Researcher: A proline between an alanine and a leucine marks a surface loop of our target, a nucleotidyltransferase family protein from Actinomycetes. The binder is a nanobody, numbered sequentially along its chain.

Target: MNLDEQPLFRSLASLDLPADDFIIAGSGPMLAHGIRSTLGDLDVVARGAAWDKALTLGTPSPAPLGYVDHIVLHSGEIEILDGWFDYDADKVIDEFEIFCGIRFAPLGKVLEWKKRLDREKDREDIEAINRYMNDGN

Starting nanobody: QVQLQESGGGLVQPGGSLRLSCAASGFIDDDSILSWVRQAPGEGREWVSSIFAENGKTYYADSVKGRFTIARDNVKNTLYLLMDSLKSDDTAVYYCARYDSNERPYSWGQGTQVTVSS

Predicted structure:
Amino acid sequence: MNLDEQPLFRSLASLDLPADDFIIAGSGPMLAHGIRSTLGDLDVVARGAAWDKALTLGTPSPAPLGYVDHIVLHSGEIEILDGWFDYDADKVIDEFEIFCGIRFAPLGKVLEWKKRLDREKDREDIEAINRYMNDGN
Amino acid sequence: QVQLQESGGGLVQPGGSLRLSCAASGFIDDDSILSWVRQAPGEGREWVSSIFAENGKTYYADSVKGRFTIARDNVKNTLYLLMDSLKSDDTAVYYCARYDSNERPYSWGQGTQVTVSS
């Protein structure tokens, strides 16, 4: 019900990442807005002290896409990346909305990224985001 | 867990071509991302190319774009990397990897050596 009661966000909080140095990307903002009721995982883009903290928690390896590394924690529930595709990581992290003290990517950016990926599940998400925004949200 | 095995590496001259194969011994979900990653001696791992299982979209590192082609044969459950115009900088161990965002086993193969030398 509340975002901070979601198991994934409790898992994230337990990592004690510096709040100004990471953002929730991927489908996480849909959960924060209530467009989705559940998620299987969180995608976390981190820099500086947040990335340094992640390095103490797990082992980096090349992510499946792009020039970024990732650290996969909690059996895949949390994925921490040192960038996001070929975007400027600082710009990604610094354009945000706040929910429960955490930076989340704006829905407009989520929409942009899902259109780029163009998977069937992304098309469903695109439609849901568009309906949400068209309803005055 | 899916087992991955690379093959097709070898010694080639600059400008040569090779085709790498990656045989998967298990089911590949439609939401999987299949990738090639390489590691040169004394260096970190470098992402080379990826293909989405669902829609077949492909992505390439700038260093290989236009020279390498990633492809998948769903019938044989095999991932390929077609490498043309090889350079000495392409010398590395090449690994295939599978990322499955729904079930989260991230699987790696054992690697295959590619050596480009005159």
């Amino acid at each position: 019900m509340n975002l901070d009661e979601q198991p994934l966000f409790r898992s994230l909080a337990s990592l004690d990442l510096p709040a100004d140095d990471f953002i929730i990307a991927g489908s996480g903002p849909m959960l924060a807005h209530g467009i989705r009721s559940t998620l299987g995982d969180l995608d976390v883009v981190a820099r500086g002290a947040a990335w340094d903290k992640a390095l103490t928690l797990g082992t980096p390896s090349p992510a499946p896409l792009g020039y970024v590394d990732h650290i996969v924690l909690h059996s895949g529930e949390i994925e921490i990346l040192d960038g996001w595709f070929d975007y400027d990581a600082d710009k990604v992290i610094d354009e945000f909305e706040i929910f429960c003290g955490i930076r989340f990517a704006p829905l407009g950016k989520v929409l942009e990224w899902k259109k780029r990926l163009d998977r069937e599940k992304d098309r469903e998400d695109i439609e849901a985001i568009n309906r949400y925004m068209n309803d005055g949200n | 867990q899916v087992q991955l095995q690379e093959s097709g590496g070898g010694l080639v001259q600059p400008g040569g071509s090779l085709r790498l194969s990656c045989a998967a011994s298990g089911f590949i979900d439609d939401d999987s991302i299949l990738s090639w990653v390489r590691q040169a001696p004394g260096e970190g791992r470098e992402w080379v190319s990826s293909i989405f299982a669902e829609n077949g979209k492909t992505y390439y590192a700038d260093s290989v774009k236009g020279r390498f082609t990633i492809a998948r044969d769903n019938v044989k459950n095999t991932l390929y990397l077609l490498m043309d115009s090889l350079k000495s900088d392409d010398t590395a161990v090449y690994y295939c990897a599978r990322y499955d965002s729904n079930e989260r086993p991230y699987s790696w193969g054992q690697g295959t050596q590619v050596t480009v030398s005159s």

Modeller: Every structure and binding effect here is computed rather than measured. Each round mutates the best design so far, the parent.

Researcher: Are S50Y and F52W, in CDR2, harmful or helpful to the complex?

Modeller: Harmful, by prediction. Neither the start nor this variant settles into a reliable pose, so contacts cannot explain why.

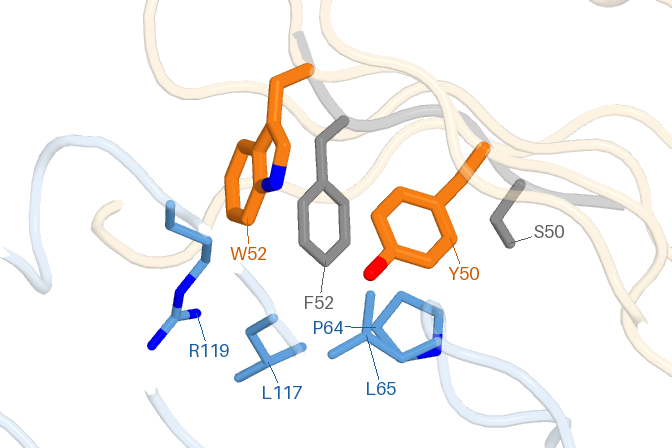
Binder mutations S50Y and F52W near target P64, L65 and R119, with old side chains gray, new ones orange and target residues blue. Here and below, any dashes link polar atoms that lie close in one sampled model; some don't hold up in repeat predictions, and the text doesn't count them.

Researcher: Would the nanobody bind better or worse after E54D in CDR2 and Y99W in CDR3?

Modeller: Better, in the model, and this becomes the parent. A defined pose appears: D54 rests against target R119 and hydrogen-bonds to the target's E120 backbone, while W99 covers target P64. Broad aromatic faces suit proline rings, but either mutation could be responsible.

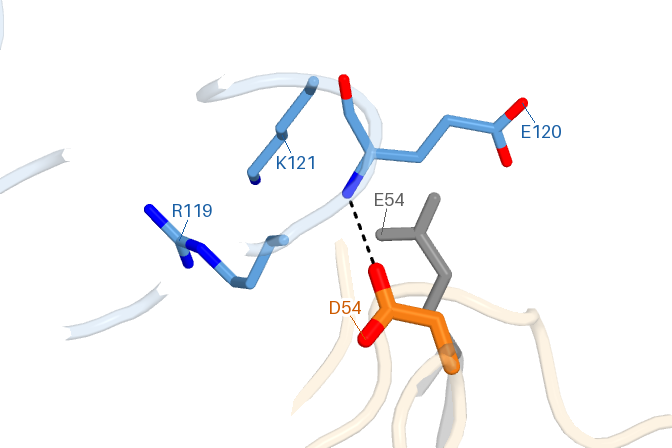
E54D beside target R119, E120 and K121.

Researcher: Does N55D, in CDR2, impair binding?

Modeller: Yes, predicted binding is severely impaired. N55 hydrogen-bonds to the backbone of target L117 and D118; with aspartate, the pose becomes uncertain. Aspartate has a similar shape but adds charge and lacks the amide's hydrogen-bond donor, which this backbone probably needs.

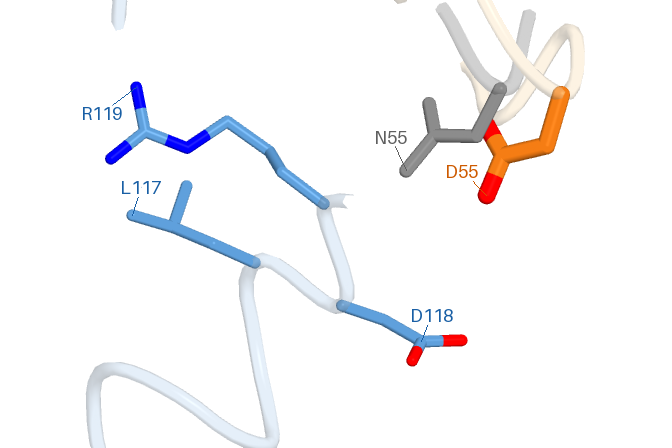
N55D beside target L117, D118 and R119.

Researcher: So if I introduce D54R and N55H, does binding go down?

Modeller: Yes, it is expected to drop sharply. No dependable pose remains to preserve these CDR2 contacts with target residues L117 through E120. Arginine may repel target R119, and histidine may fit poorly where the amide sits.

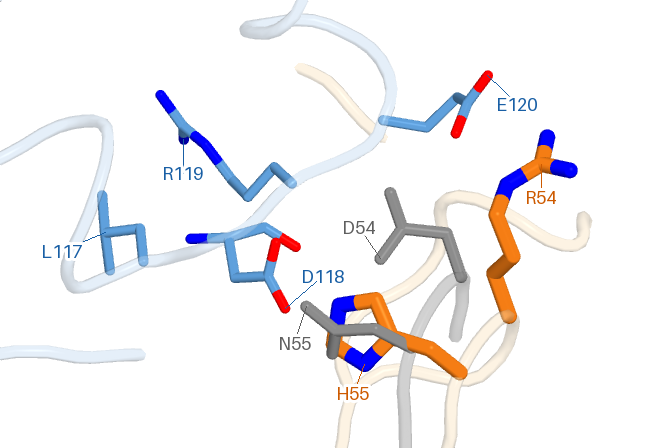
D54R and N55H along target L117 through E120.

Researcher: Is F52I in CDR2 with S101D in CDR3 a neutral change?

Modeller: No, it is predicted to be highly beneficial, and both carry forward. I52 keeps phenylalanine's contacts with target L65 and R119 but gives up L117. Whereas S101 has no lasting partner, D101 forms a salt bridge with target K121, despite the target's negative D41 nearby. Binder I33 also gains target L65, and W99 gains target H70, though binder D54 nears the like-charged target E120. Charge pairing and a closer fit may both contribute.

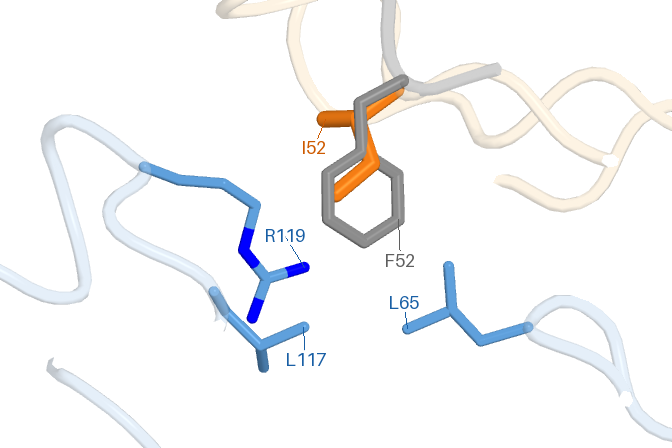
F52I among target L65, L117 and R119.

Researcher: Do D31N in CDR1 and W99Y hurt binding?

Modeller: Yes, they hurt predicted binding. D31 lies against target K121, which N31 only grazes. Y99 keeps target P64 and H70 and adds a hydrogen bond to the P62 backbone, but loses V72, while binder Y106 leaves target P64. Tryptophan's larger ring may cover this patch better.

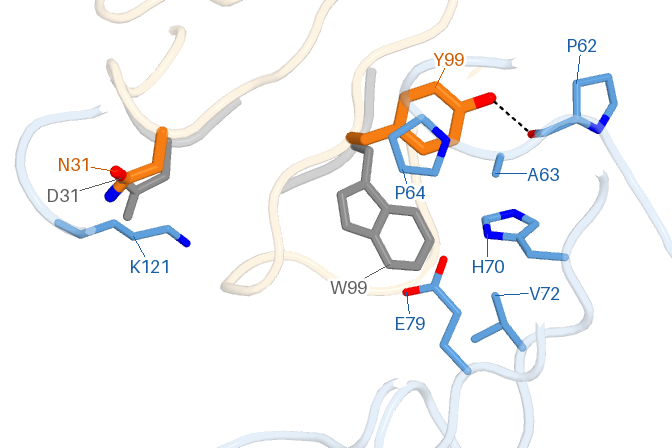
W99Y and D31N with target P62, P64, H70, V72 and K121.

Researcher: Is Y106F, in CDR3, harmful or helpful?

Modeller: Harmful, as modelled. Y106 hydrogen-bonds to the target's P62 backbone and leans on P64; phenylalanine merely brushes both, and binder W99 loses target V72. The hydroxyl probably holds the ring in place.

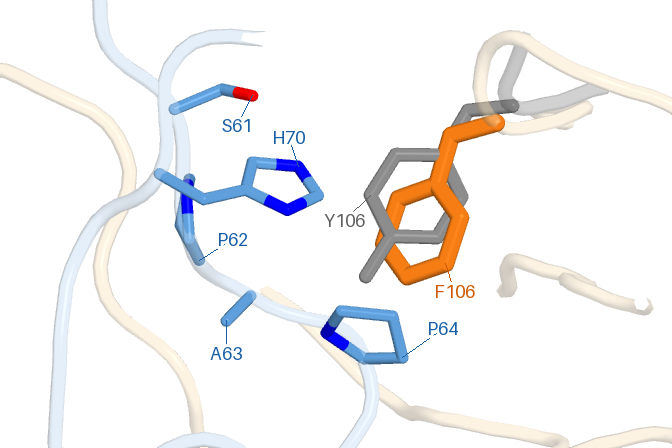
Y106F near target S61, P62 and P64.

Researcher: Would binding be better or worse after I33W, in CDR1, and Y106M?

Modeller: Worse, the prediction suggests. W33 adds target L117 to isoleucine's contacts with P64 and L65, but binder I52 loses target L65, perhaps through crowding. M106 still touches target P64, without tyrosine's hydrogen bond.

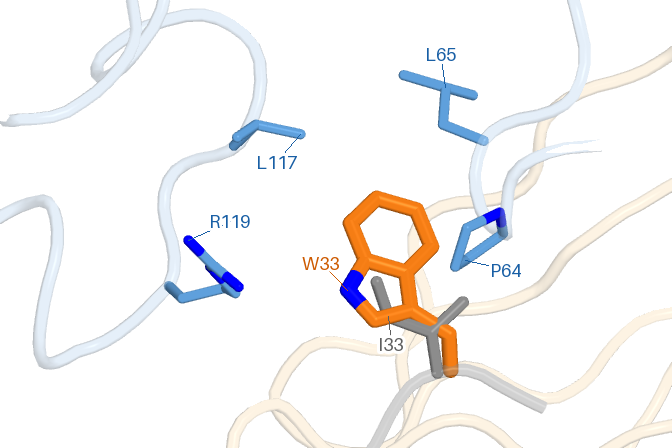
I33W among target P64, L65 and L117.

Researcher: Do W99K and Y106S impair binding?

Modeller: Yes, computed binding is greatly impaired. K99 retains target P64 but loses H70 and V72, and S106 keeps neither of tyrosine's contacts. Removing both CDR3 rings likely leaves the target's prolines poorly covered.

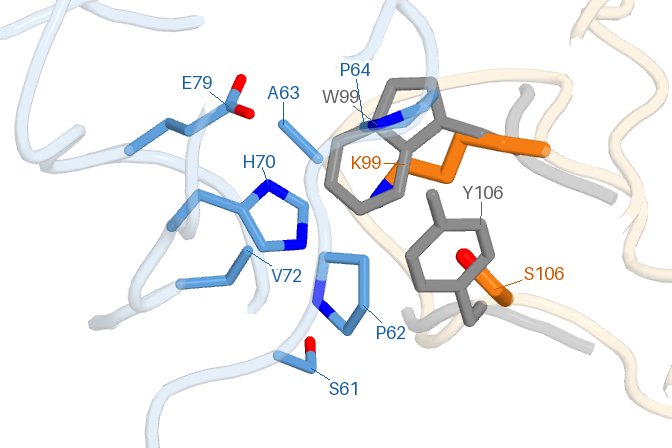
W99K and Y106S with target P62, P64, H70 and V72.

Researcher: If I introduce N55Y and Y106L, does binding go down?

Modeller: Yes, it drops steeply in the model. Y55 trades asparagine's backbone bonds for a hydrogen bond to target R123, and L106 finds no stable partner. The pose shifts: binder W47, K57 and Y59 gain contacts, but V37 leaves target P62 and I52 leaves target L65 and R119. The new contacts apparently cannot replace the old anchors.

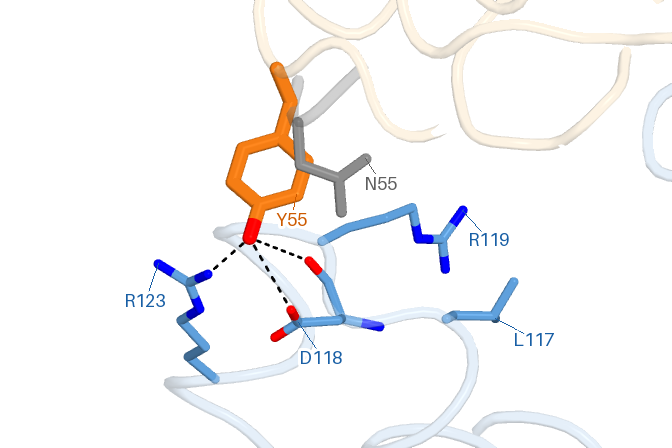
N55Y near target L117, D118 and R123.

Researcher: Is S50D with Y106F neutral for binding?

Modeller: No, it is predicted to be very detrimental. S50 hydrogen-bonds to the target's P64 backbone; D50 bonds to the L65 backbone instead, while F106 only skims target V72. Binder S35, I52 and W99 lose contacts, although D101 gains a salt bridge with target R119. Y106F alone costs less, suggesting an extra penalty for burying charge beside a leucine.

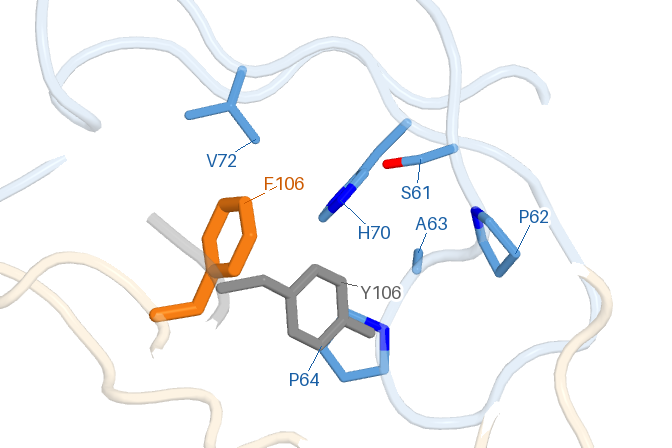
Y106F near target P62, P64 and V72.

Researcher: Do I52V and D54Q hurt binding?

Modeller: Yes, modelled binding suffers badly. The shorter V52 keeps target R119 but loses L65. Q54 preserves aspartate's contacts and removes the like-charge pairing with target E120, so its contacts reveal no obvious penalty. Binder Y59 gains a bond to the target's R116 backbone, while V37 loses target P62. Lost nonpolar packing is a plausible cause.

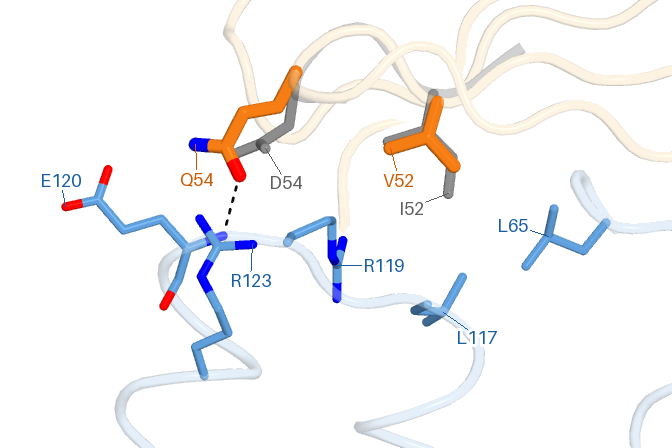
I52V and D54Q with target L65, R119 and E120.

Researcher: Is S35Y, in CDR1, harmful or helpful?

Modeller: Helpful, by prediction, and it joins the parent. Serine's hydrogen bond to the target's P64 backbone gives way to a ring lying against that proline, while binder Y106 relinquishes its own contact there. Aromatic packing seems worth more here than the small polar contact.

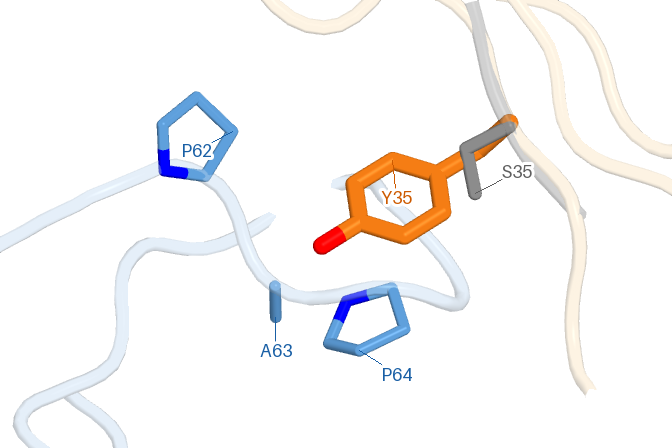
S35Y beside target P62, A63 and P64.

Researcher: Would the nanobody bind better or worse after K57E, in CDR2?

Modeller: Far worse, as computed. K57 hydrogen-bonds to the target's R116 backbone, whereas E57 makes no persistent contact. Binder W47 also loses target Y67, though D31 gains target K121. Glutamate cannot donate a hydrogen bond to a backbone carbonyl, which probably explains the loss.

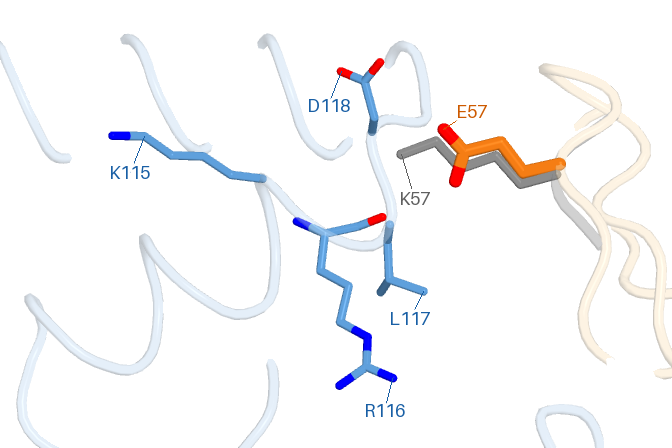
K57E near target K115, R116 and D118.

Researcher: Does I52L impair binding?

Modeller: No, predicted binding is about the same, and the parent stays. Leucine keeps target R119, but both it and binder Y59 lose target L65. That contact from position 52 thus looks dispensable here, so its loss alone may not explain the valine round.

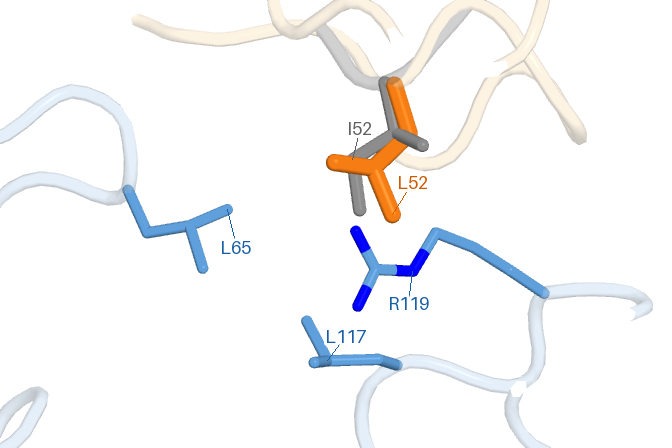
I52L among target L65, L117 and R119.

Researcher: If I introduce I33F and S50I, does binding go down?

Modeller: Yes, a large drop is expected. F33 adds target L117, and I50 replaces serine's backbone bond with packing against target P64 and L65. Binder D31 and W47 gain contacts, but W47 and I52 both lose target L65. The added bulk may crowd this loop.

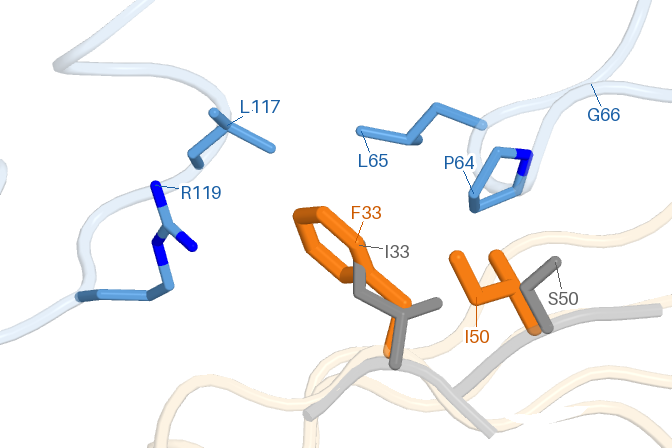
I33F and S50I near target P64, L65 and L117.

Researcher: Which design comes out best?

Modeller: The one carrying S35Y, F52I, E54D, Y99W and S101D. It ranks far above the start, with a confidently predicted interface.

Final nanobody: QVQLQESGGGLVQPGGSLRLSCAASGFIDDDSILYWVRQAPGEGREWVSSIIADNGKTYYADSVKGRFTIARDNVKNTLYLLMDSLKSDDTAVYYCARWDDNERPYSWGQGTQVTVSS

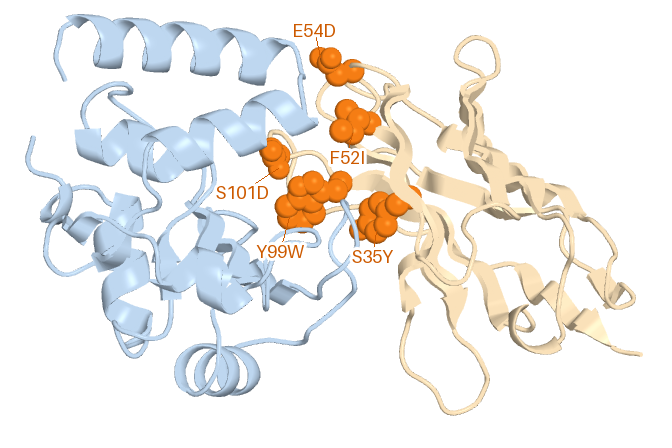
The final complex, with the target pale blue, the binder pale orange and side chains differing from the start as orange spheres.

Researcher: What does this target want from a binder?

Modeller: The predictions favor aromatic rings against target P64, from binder Y35 and W99, with I33, W47 and Y59 around target L65. Position 52 takes isoleucine or leucine, and 106 prefers tyrosine with its hydroxyl, which in the final model bonds to target S61. They also favor hydrogen-bond donors, N55 and K57, facing the target backbone from R116 to D118. Aspartates at 54 and 101 appear to suit target R119 and K121, though neither is tested alone.

Avoid acidic residues at binder positions 55 and 57. Judging from paired mutations, also avoid bulk or charge at 50, aromatics at 33, and stripping the rings from 99 and 106.